# Antibody Fv variants against a PadR family regulator

The target was a PadR family transcriptional regulator from Desulfurococcus.

Target sequence: MQLDEHEVARTRLLTAPSRMLVLMHLGARRKVDFIRAGLGAGTIYYNLILLEKAGLVRKSGNEYRLTSKGRKLAEALYGFLLKAKEILGDTTLQE

Starting Fv, numbered sequentially along each chain: VH: QVQLVQSGAEVKKPGASVKVSCKASGYTFIDSYINWVRQAPGQGLEWMGEIYPLPGQPYYDEKFQGRVTMTRDTSISTAYMELSRLRSDDTAVYYCARRMTLDIGSEEYWGQGTTVTVSS VL: DIQMTQSPSFLSASVGDRVTITCRASQSVQYWLAWYQQKPEKAPKRLIYKASNLESGVPSRFSGSGSGTEFTLTISSLQPEDFATYYCQQSLDDPHTFGQGTKLEIK

The predicted pose of the binder on its target:
Amino acid sequence: MQLDEHEVARTRLLTAPSRMLVLMHLGARRKVDFIRAGLGAGTIYYNLILLEKAGLVRKSGNEYRLTSKGRKLAEALYGFLLKAKEILGDTTLQE
Amino acid sequence: QVQLVQSGAEVKKPGASVKVSCKASGYTFIDSYINWVRQAPGQGLEWMGEIYPLPGQPYYDEKFQGRVTMTRDTSISTAYMELSRLRSDDTAVYYCARRMTLDIGSEEYWGQGTTVTVSS
Amino acid sequence: DIQMTQSPSFLSASVGDRVTITCRASQSVQYWLAWYQQKPEKAPKRLIYKASNLESGVPSRFSGSGSGTEFTLTISSLQPEDFATYYCQQSLDDPHTFGQGTKLEIK
């Protein structure tokens, strides 16, 4: 079982910064990768700043990379979403 | 019966490159990091970097940046480490290792090691 | 880089002895500290993860303690098969540095 980037971007089980960590675990490195997954530009901008300040993400040239702390957290969050999908079938939690 | 089987010993001249393979079996290859660690003769262990097989994102020790490339082929559950512009002080045993997962009870497994000798 | 310094570098002990090896980090690694055992011509084997958790299949005479910058590996009653080199490794920050090693020899 795997999650695609759109499933991750739409989940209501995680806040936006946590969704971004999981997207980076799945290969997102540039702002455009988050946009393609379905996140809004303002959300991306604000949360990259937040994640850098928290020591979870580092900017390297035009790309963003997970730090060692960021990789640990992203792996845990991805595992959580996989388990949630197994139990619930869908992690969007419709209104 | 988790197993990591590495490619055979190599003898290289300074300036050459080496590519070491690490074939995994007995577990789901895409579920954990593969770490690369080396050990020069009579010396301690040195972490080189790690790669997560899906999507194949590597993370390197900065001192190898520009000389090391870590890749994988998920269709054959194999990780690779390539080190270029070899120097005599790159002579070492190179290990791959499956990194500890966050799950309780997950075990760390090591390949048998690959001896790389760099000499004129 | 976070430097990991082990103490002592060499240790000579007899079967049955209680043995303690210390690992000091140059800055806090919280509990992201592992202990490895390596015998000659063999790959390392992880004994302890997250400072104090015993790896499956490792004898209960091994224990780990500490957090932050100071960590200890203890062997409560040394056995003949415990003669090896021991390494600590932090994994909180890149690069995931090892200590320089402690060689444990039989008296």

All structures and binding effects were computed, not measured.

## 1. Heavy Pro58 to Ala

Changing heavy Pro58 to Ala in CDR-H2 was predicted to strengthen binding over the starting design. Proline had no stable target contact, whereas alanine formed a backbone hydrogen bond with target Arg65. Heavy Gln57 also settled against that arginine, and heavy Arg99 gained a salt bridge to target Glu75. Removing the proline ring frees an amide NH and loosens the backbone, which may have allowed the new bond. This variant became the template, the design on which further substitutions were made.

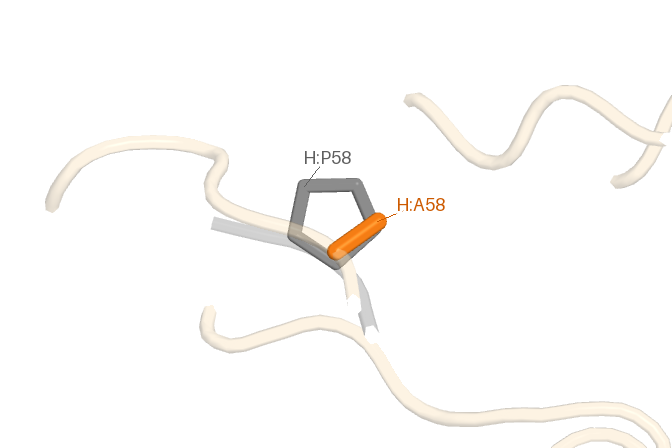
Heavy Pro58 to Ala, with the old side chain gray and the new one orange; target residues, blue in close-ups, are too distant to appear here. In every panel, a dashed line is a polar contact in that particular model; the text follows the consensus of the predictions, so the two can differ.

## 2. Heavy Leu102 to Tyr

Heavy Leu102 to Tyr, in CDR-H3, was predicted to be tolerated, with little net change. Leucine had rested against target Ala76; tyrosine lay against target Glu75 instead and made a backbone hydrogen bond to it. The exchange appeared roughly even, and the template kept leucine.

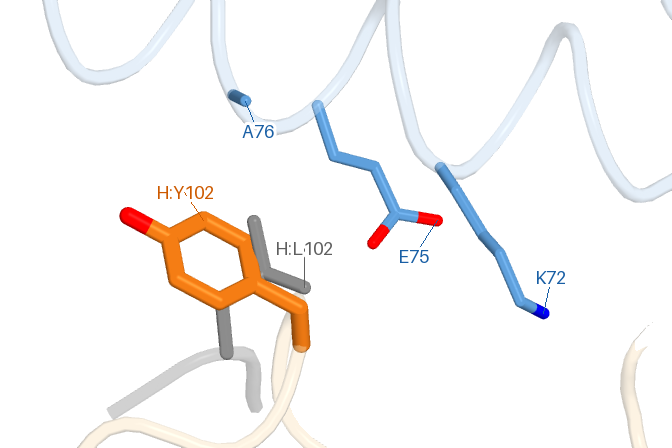
Heavy Leu102 to Tyr beside target Lys72, Glu75 and Ala76.

## 3. Heavy Glu50 to Asp

Shortening heavy Glu50 to Asp in CDR-H2 was predicted to weaken binding. Both acids formed a salt bridge with target Arg71, so the contacts alone did not explain the loss. Aspartate, a methylene shorter, may have reached the arginine with poorer geometry. Glutamate stayed.

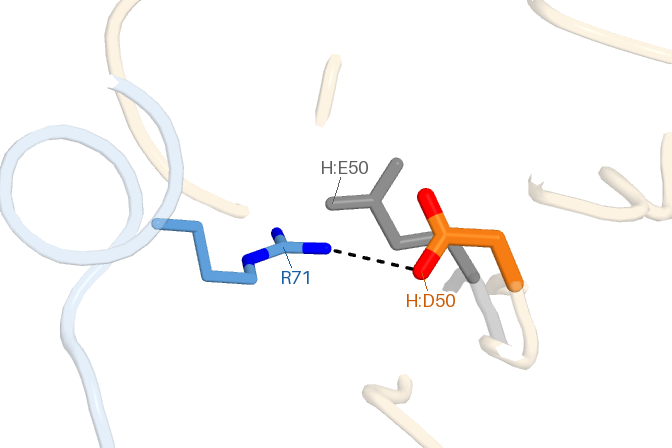
Heavy Glu50 to Asp with target Arg71.

## 4. Light Trp32 to Asp

The CDR-L1 substitution light Trp32 to Asp was predicted to be severely damaging and was not kept. Tryptophan had lain against target Lys72, while aspartate formed a salt bridge with target Lys69 in a changed binding pose. A broad indole ring suits the hydrocarbon stem of lysine, and the new charge pair apparently could not replace that support.

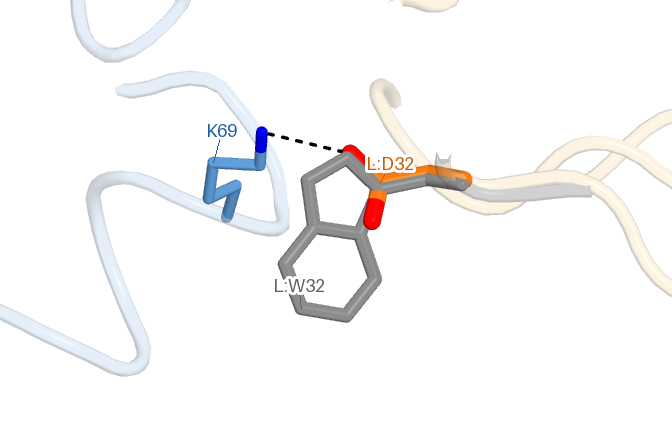
Light Trp32 to Asp near target Lys69, with the old binder laid onto the new pose.

## 5. Heavy Ile104 to Gly

Heavy Ile104 to Gly was predicted to be advantageous. Neither residue at this CDR-H3 position held a lasting contact with the target, but nearby heavy Leu102 gained packing against target Glu75. The benefit was probably indirect: replacing a bulky, branched residue with flexible glycine may have let the loop settle more comfortably. The variant, which also carried heavy Ala58, became the template.

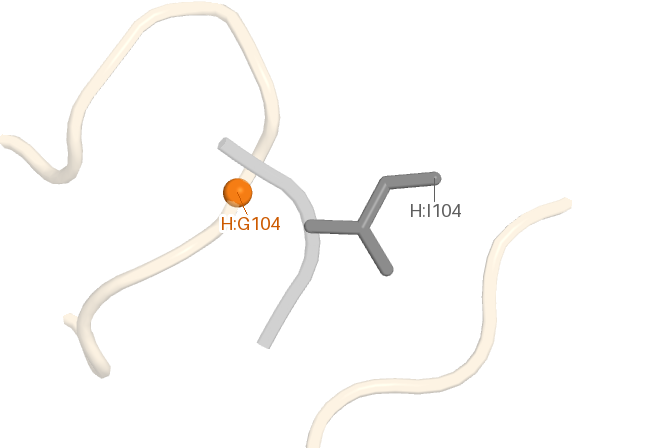
Heavy Ile104 to Gly, with no target residue near enough to draw.

## 6. Heavy Tyr52 to Asn

In CDR-H2, heavy Tyr52 to Asn was predicted to strengthen binding. Tyrosine had leaned on target His25 and hydrogen-bonded to it. Asparagine gave up the packing but bonded to both the side chain and the backbone of that histidine, while heavy Leu54 gained contact with target Tyr78. A compact amide seemed to fit these polar groups better than a large ring. The substitution joined the template.

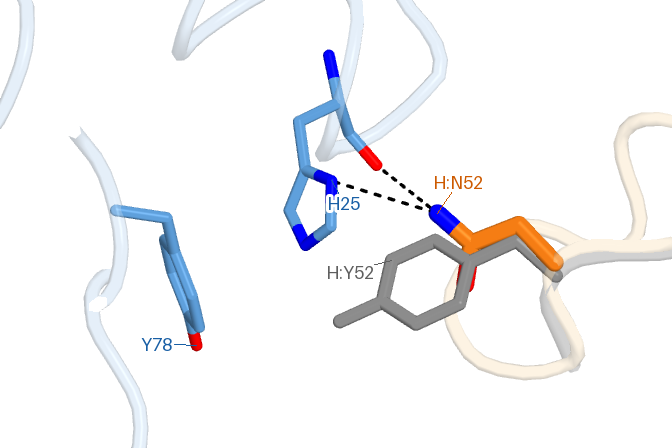
Heavy Tyr52 to Asn with target His25 and Tyr78.

## 7. Light Asp94 to Gly

Light Asp94 to Gly, in CDR-L3, was predicted to weaken binding greatly. Aspartate had formed a salt bridge with target Arg71, whereas glycine only grazed target Ser68. Heavy Leu102 also lost its contact with target Ala76. Removal of the charge pair was the likeliest cause, and the template was unchanged.

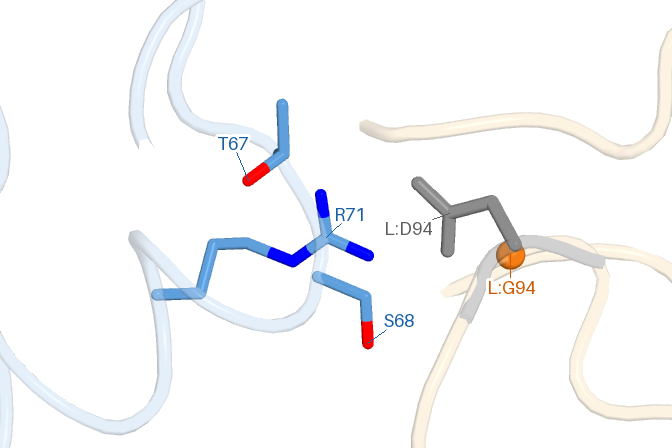
Light Asp94 to Gly beside target Thr67, Ser68 and Arg71.

## 8. Heavy Tyr59 to Gly

Changing heavy Tyr59 to Gly was predicted to be highly damaging. This CDR-H2 tyrosine had covered target Leu66 and Arg71, and glycine kept no persistent contact. An aromatic ring can both bury a leucine and lie against an arginine, so its removal probably left a poorly filled patch. Tyrosine was retained.

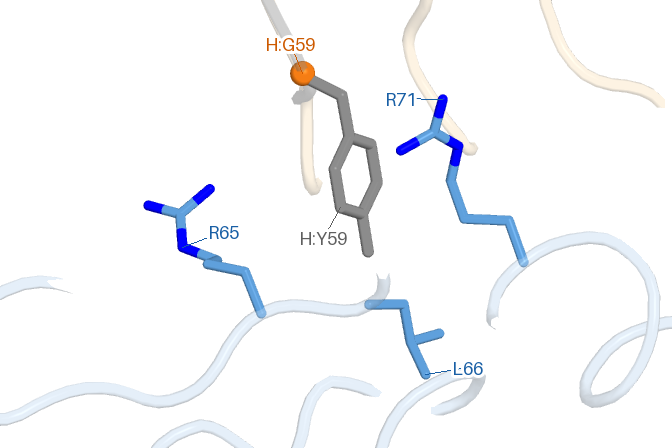
Heavy Tyr59 to Gly with target Arg65, Leu66 and Arg71.

## 9. Heavy Leu102 to Trp

Enlarging heavy Leu102 to Trp left predicted binding about the same. In the current template, leucine touched Lys72 and Ala76 on a target helix; tryptophan met target Glu75 and Ala76. The site seemed open enough to accept extra bulk without rewarding it, and leucine remained.

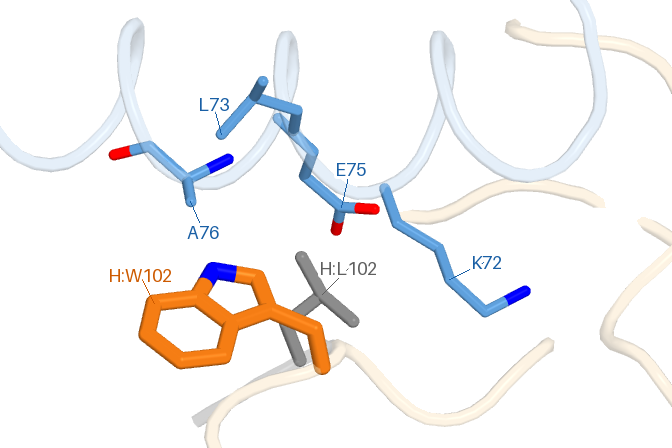
Heavy Leu102 to Trp alongside target Lys72, Leu73, Glu75 and Ala76.

## 10. Light Asp94 to Ile

Light Asp94 to Ile was predicted to be severely damaging and was not carried forward. The variant could not be placed reliably on the target, so its contacts were uncertain. Isoleucine cannot reproduce aspartate's salt bridge to target Arg71, and a branched hydrocarbon was plausibly a poor neighbour for that charge.

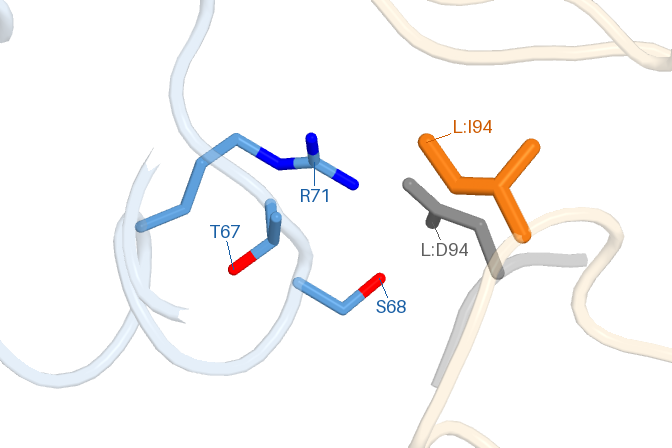
Light Asp94 to Ile with target Thr67, Ser68 and Arg71.

## 11. Heavy Leu102 to Pro

The variant carrying heavy Leu102 to Pro was predicted to bind about as well as the template. Proline preserved the contact with target Lys72 and traded target Ala76 for Glu75. Even a residue that constrains the backbone apparently found comparable packing along this helix. The template stayed as it was.

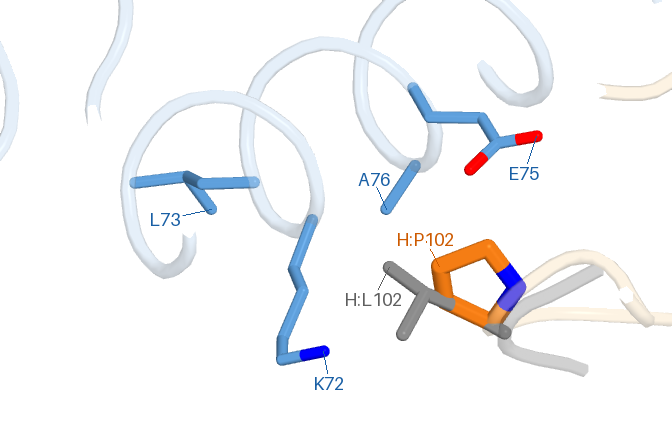
Heavy Leu102 to Pro near target Lys72, Leu73, Glu75 and Ala76.

## 12. Heavy Tyr59 to Leu

A large loss of binding was predicted for heavy Tyr59 to Leu. Leucine still touched target Arg71 but, unlike tyrosine, missed target Leu66. Heavy Asn52 lost its bond to the backbone of target His25, and heavy Leu54 moved from target Leu26 and Tyr78 onto that histidine.

Heavy Gln57 gained a backbone hydrogen bond to target Arg71, and light Asp94 a salt bridge to target Arg58, but these did not compensate. Hydrophobicity alone seemed insufficient; the tyrosine, which was kept, may also have helped seat the rest of CDR-H2.

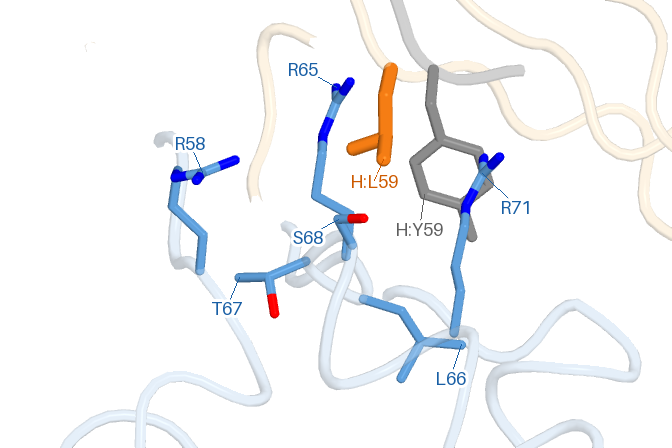
Heavy Tyr59 to Leu with target residues including Arg58, Leu66 and Arg71.

## 13. Light Asp94 to Ser

Light Asp94 to Ser was predicted to weaken binding sharply. Serine still reached target Arg71, but through a neutral hydrogen bond in place of the salt bridge. Together with the glycine and isoleucine variants, this suggested that the position needed negative charge, with polarity alone falling short. Aspartate stayed in the template.

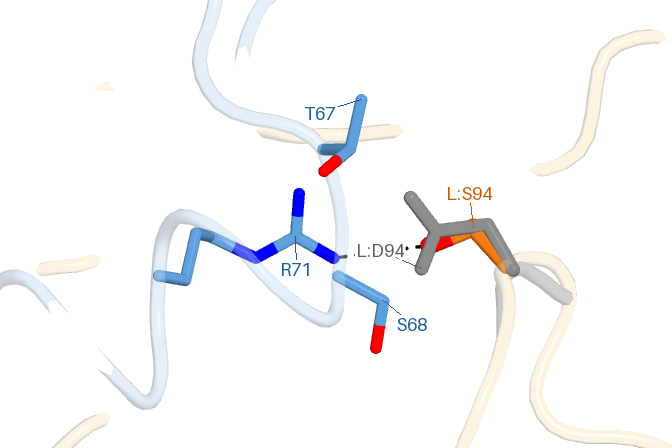
Light Asp94 to Ser near target Thr67, Ser68 and Arg71.

## 14. Heavy Thr101 to Lys

In CDR-H3, heavy Thr101 to Lys was predicted to be damaging. Threonine had only brushed target Glu75, whereas lysine lay against target His25 and Glu75. That glutamate also gained hydrogen bonds from heavy Tyr33 and the backbone of heavy Leu102. These added contacts did not explain the result, though partly burying a long, charged side chain may have carried a cost. Threonine was retained.

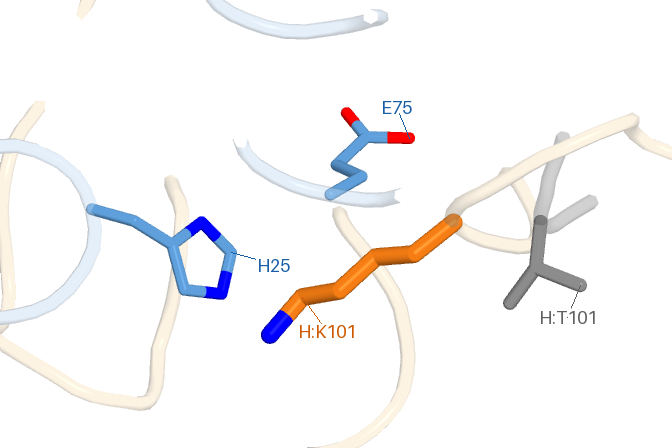
Heavy Thr101 to Lys with target His25 and Glu75.

## 15. Heavy Ile30 to His

Heavy Ile30 to His, in CDR-H1, was predicted to be tolerated without a clear gain. Histidine made fuller contact with target Gln2, which isoleucine had only skimmed. Packing so near the end of the target chain seemed to matter little, and the substitution was not adopted.

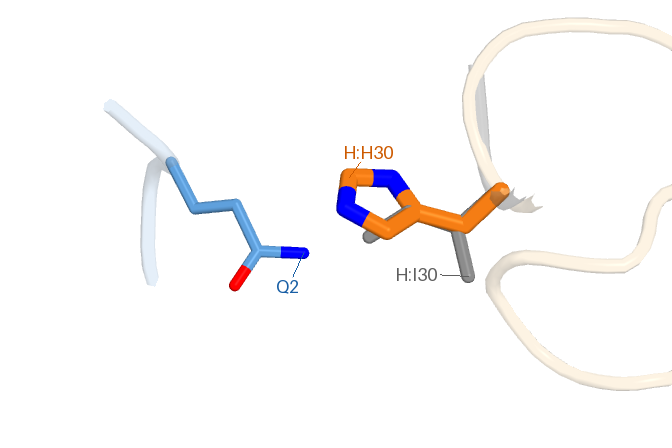
Heavy Ile30 to His beside target Gln2.

## The final design and what the predictions favored

The best design was variant 6, which combined heavy Pro58 to Ala, Ile104 to Gly and Tyr52 to Asn. It was predicted to bind far better than the starting Fv, with a confidently modelled interface.

Final Fv: VH: QVQLVQSGAEVKKPGASVKVSCKASGYTFIDSYINWVRQAPGQGLEWMGEINPLPGQAYYDEKFQGRVTMTRDTSISTAYMELSRLRSDDTAVYYCARRMTLDGGSEEYWGQGTTVTVSS VL: DIQMTQSPSFLSASVGDRVTITCRASQSVQYWLAWYQQKPEKAPKRLIYKASNLESGVPSRFSGSGSGTEFTLTISSLQPEDFATYYCQQSLDDPHTFGQGTKLEIK

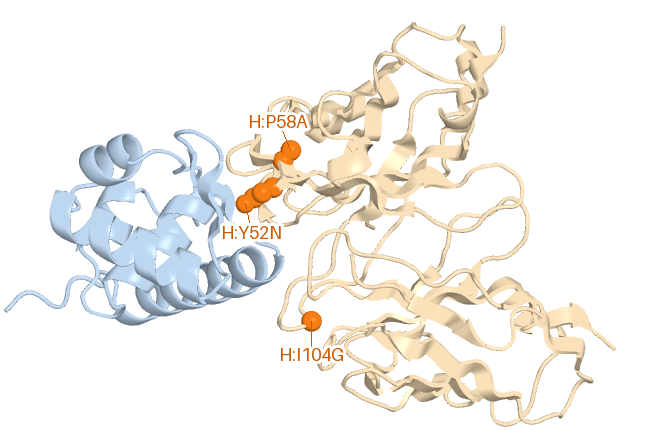
The final complex, with the target pale blue, the binder pale orange and side chains that differ from the start shown as orange spheres.

Above all, the predictions favored surrounding target Arg71 with acids and an aromatic ring: aspartate at light 94, the longer glutamate at heavy 50, and tyrosine at heavy 59, which also covered target Leu66. They likewise favored light Trp32 against target Lys72. Heavy Tyr33 lay against target Arg71, and light Ser91, Leu92 and His96 hydrogen-bonded to target Ser68, but these binder positions were never varied.

In the heavy loops, the models preferred a small amide at 52 facing target His25, alanine over proline at 58 for backbone bonding to target Arg65, and glycine over isoleucine at 104. Heavy 102 accepted nonpolar and aromatic residues of quite different shapes, and heavy 30 accepted histidine.

The predictions argued against removing the charge at light 94, shortening the acid at heavy 50, stripping the ring from heavy 59 or light 32, and placing lysine at heavy 101. New salt bridges or hydrogen bonds did not by themselves signal stronger predicted binding, particularly when aromatic packing was lost in exchange.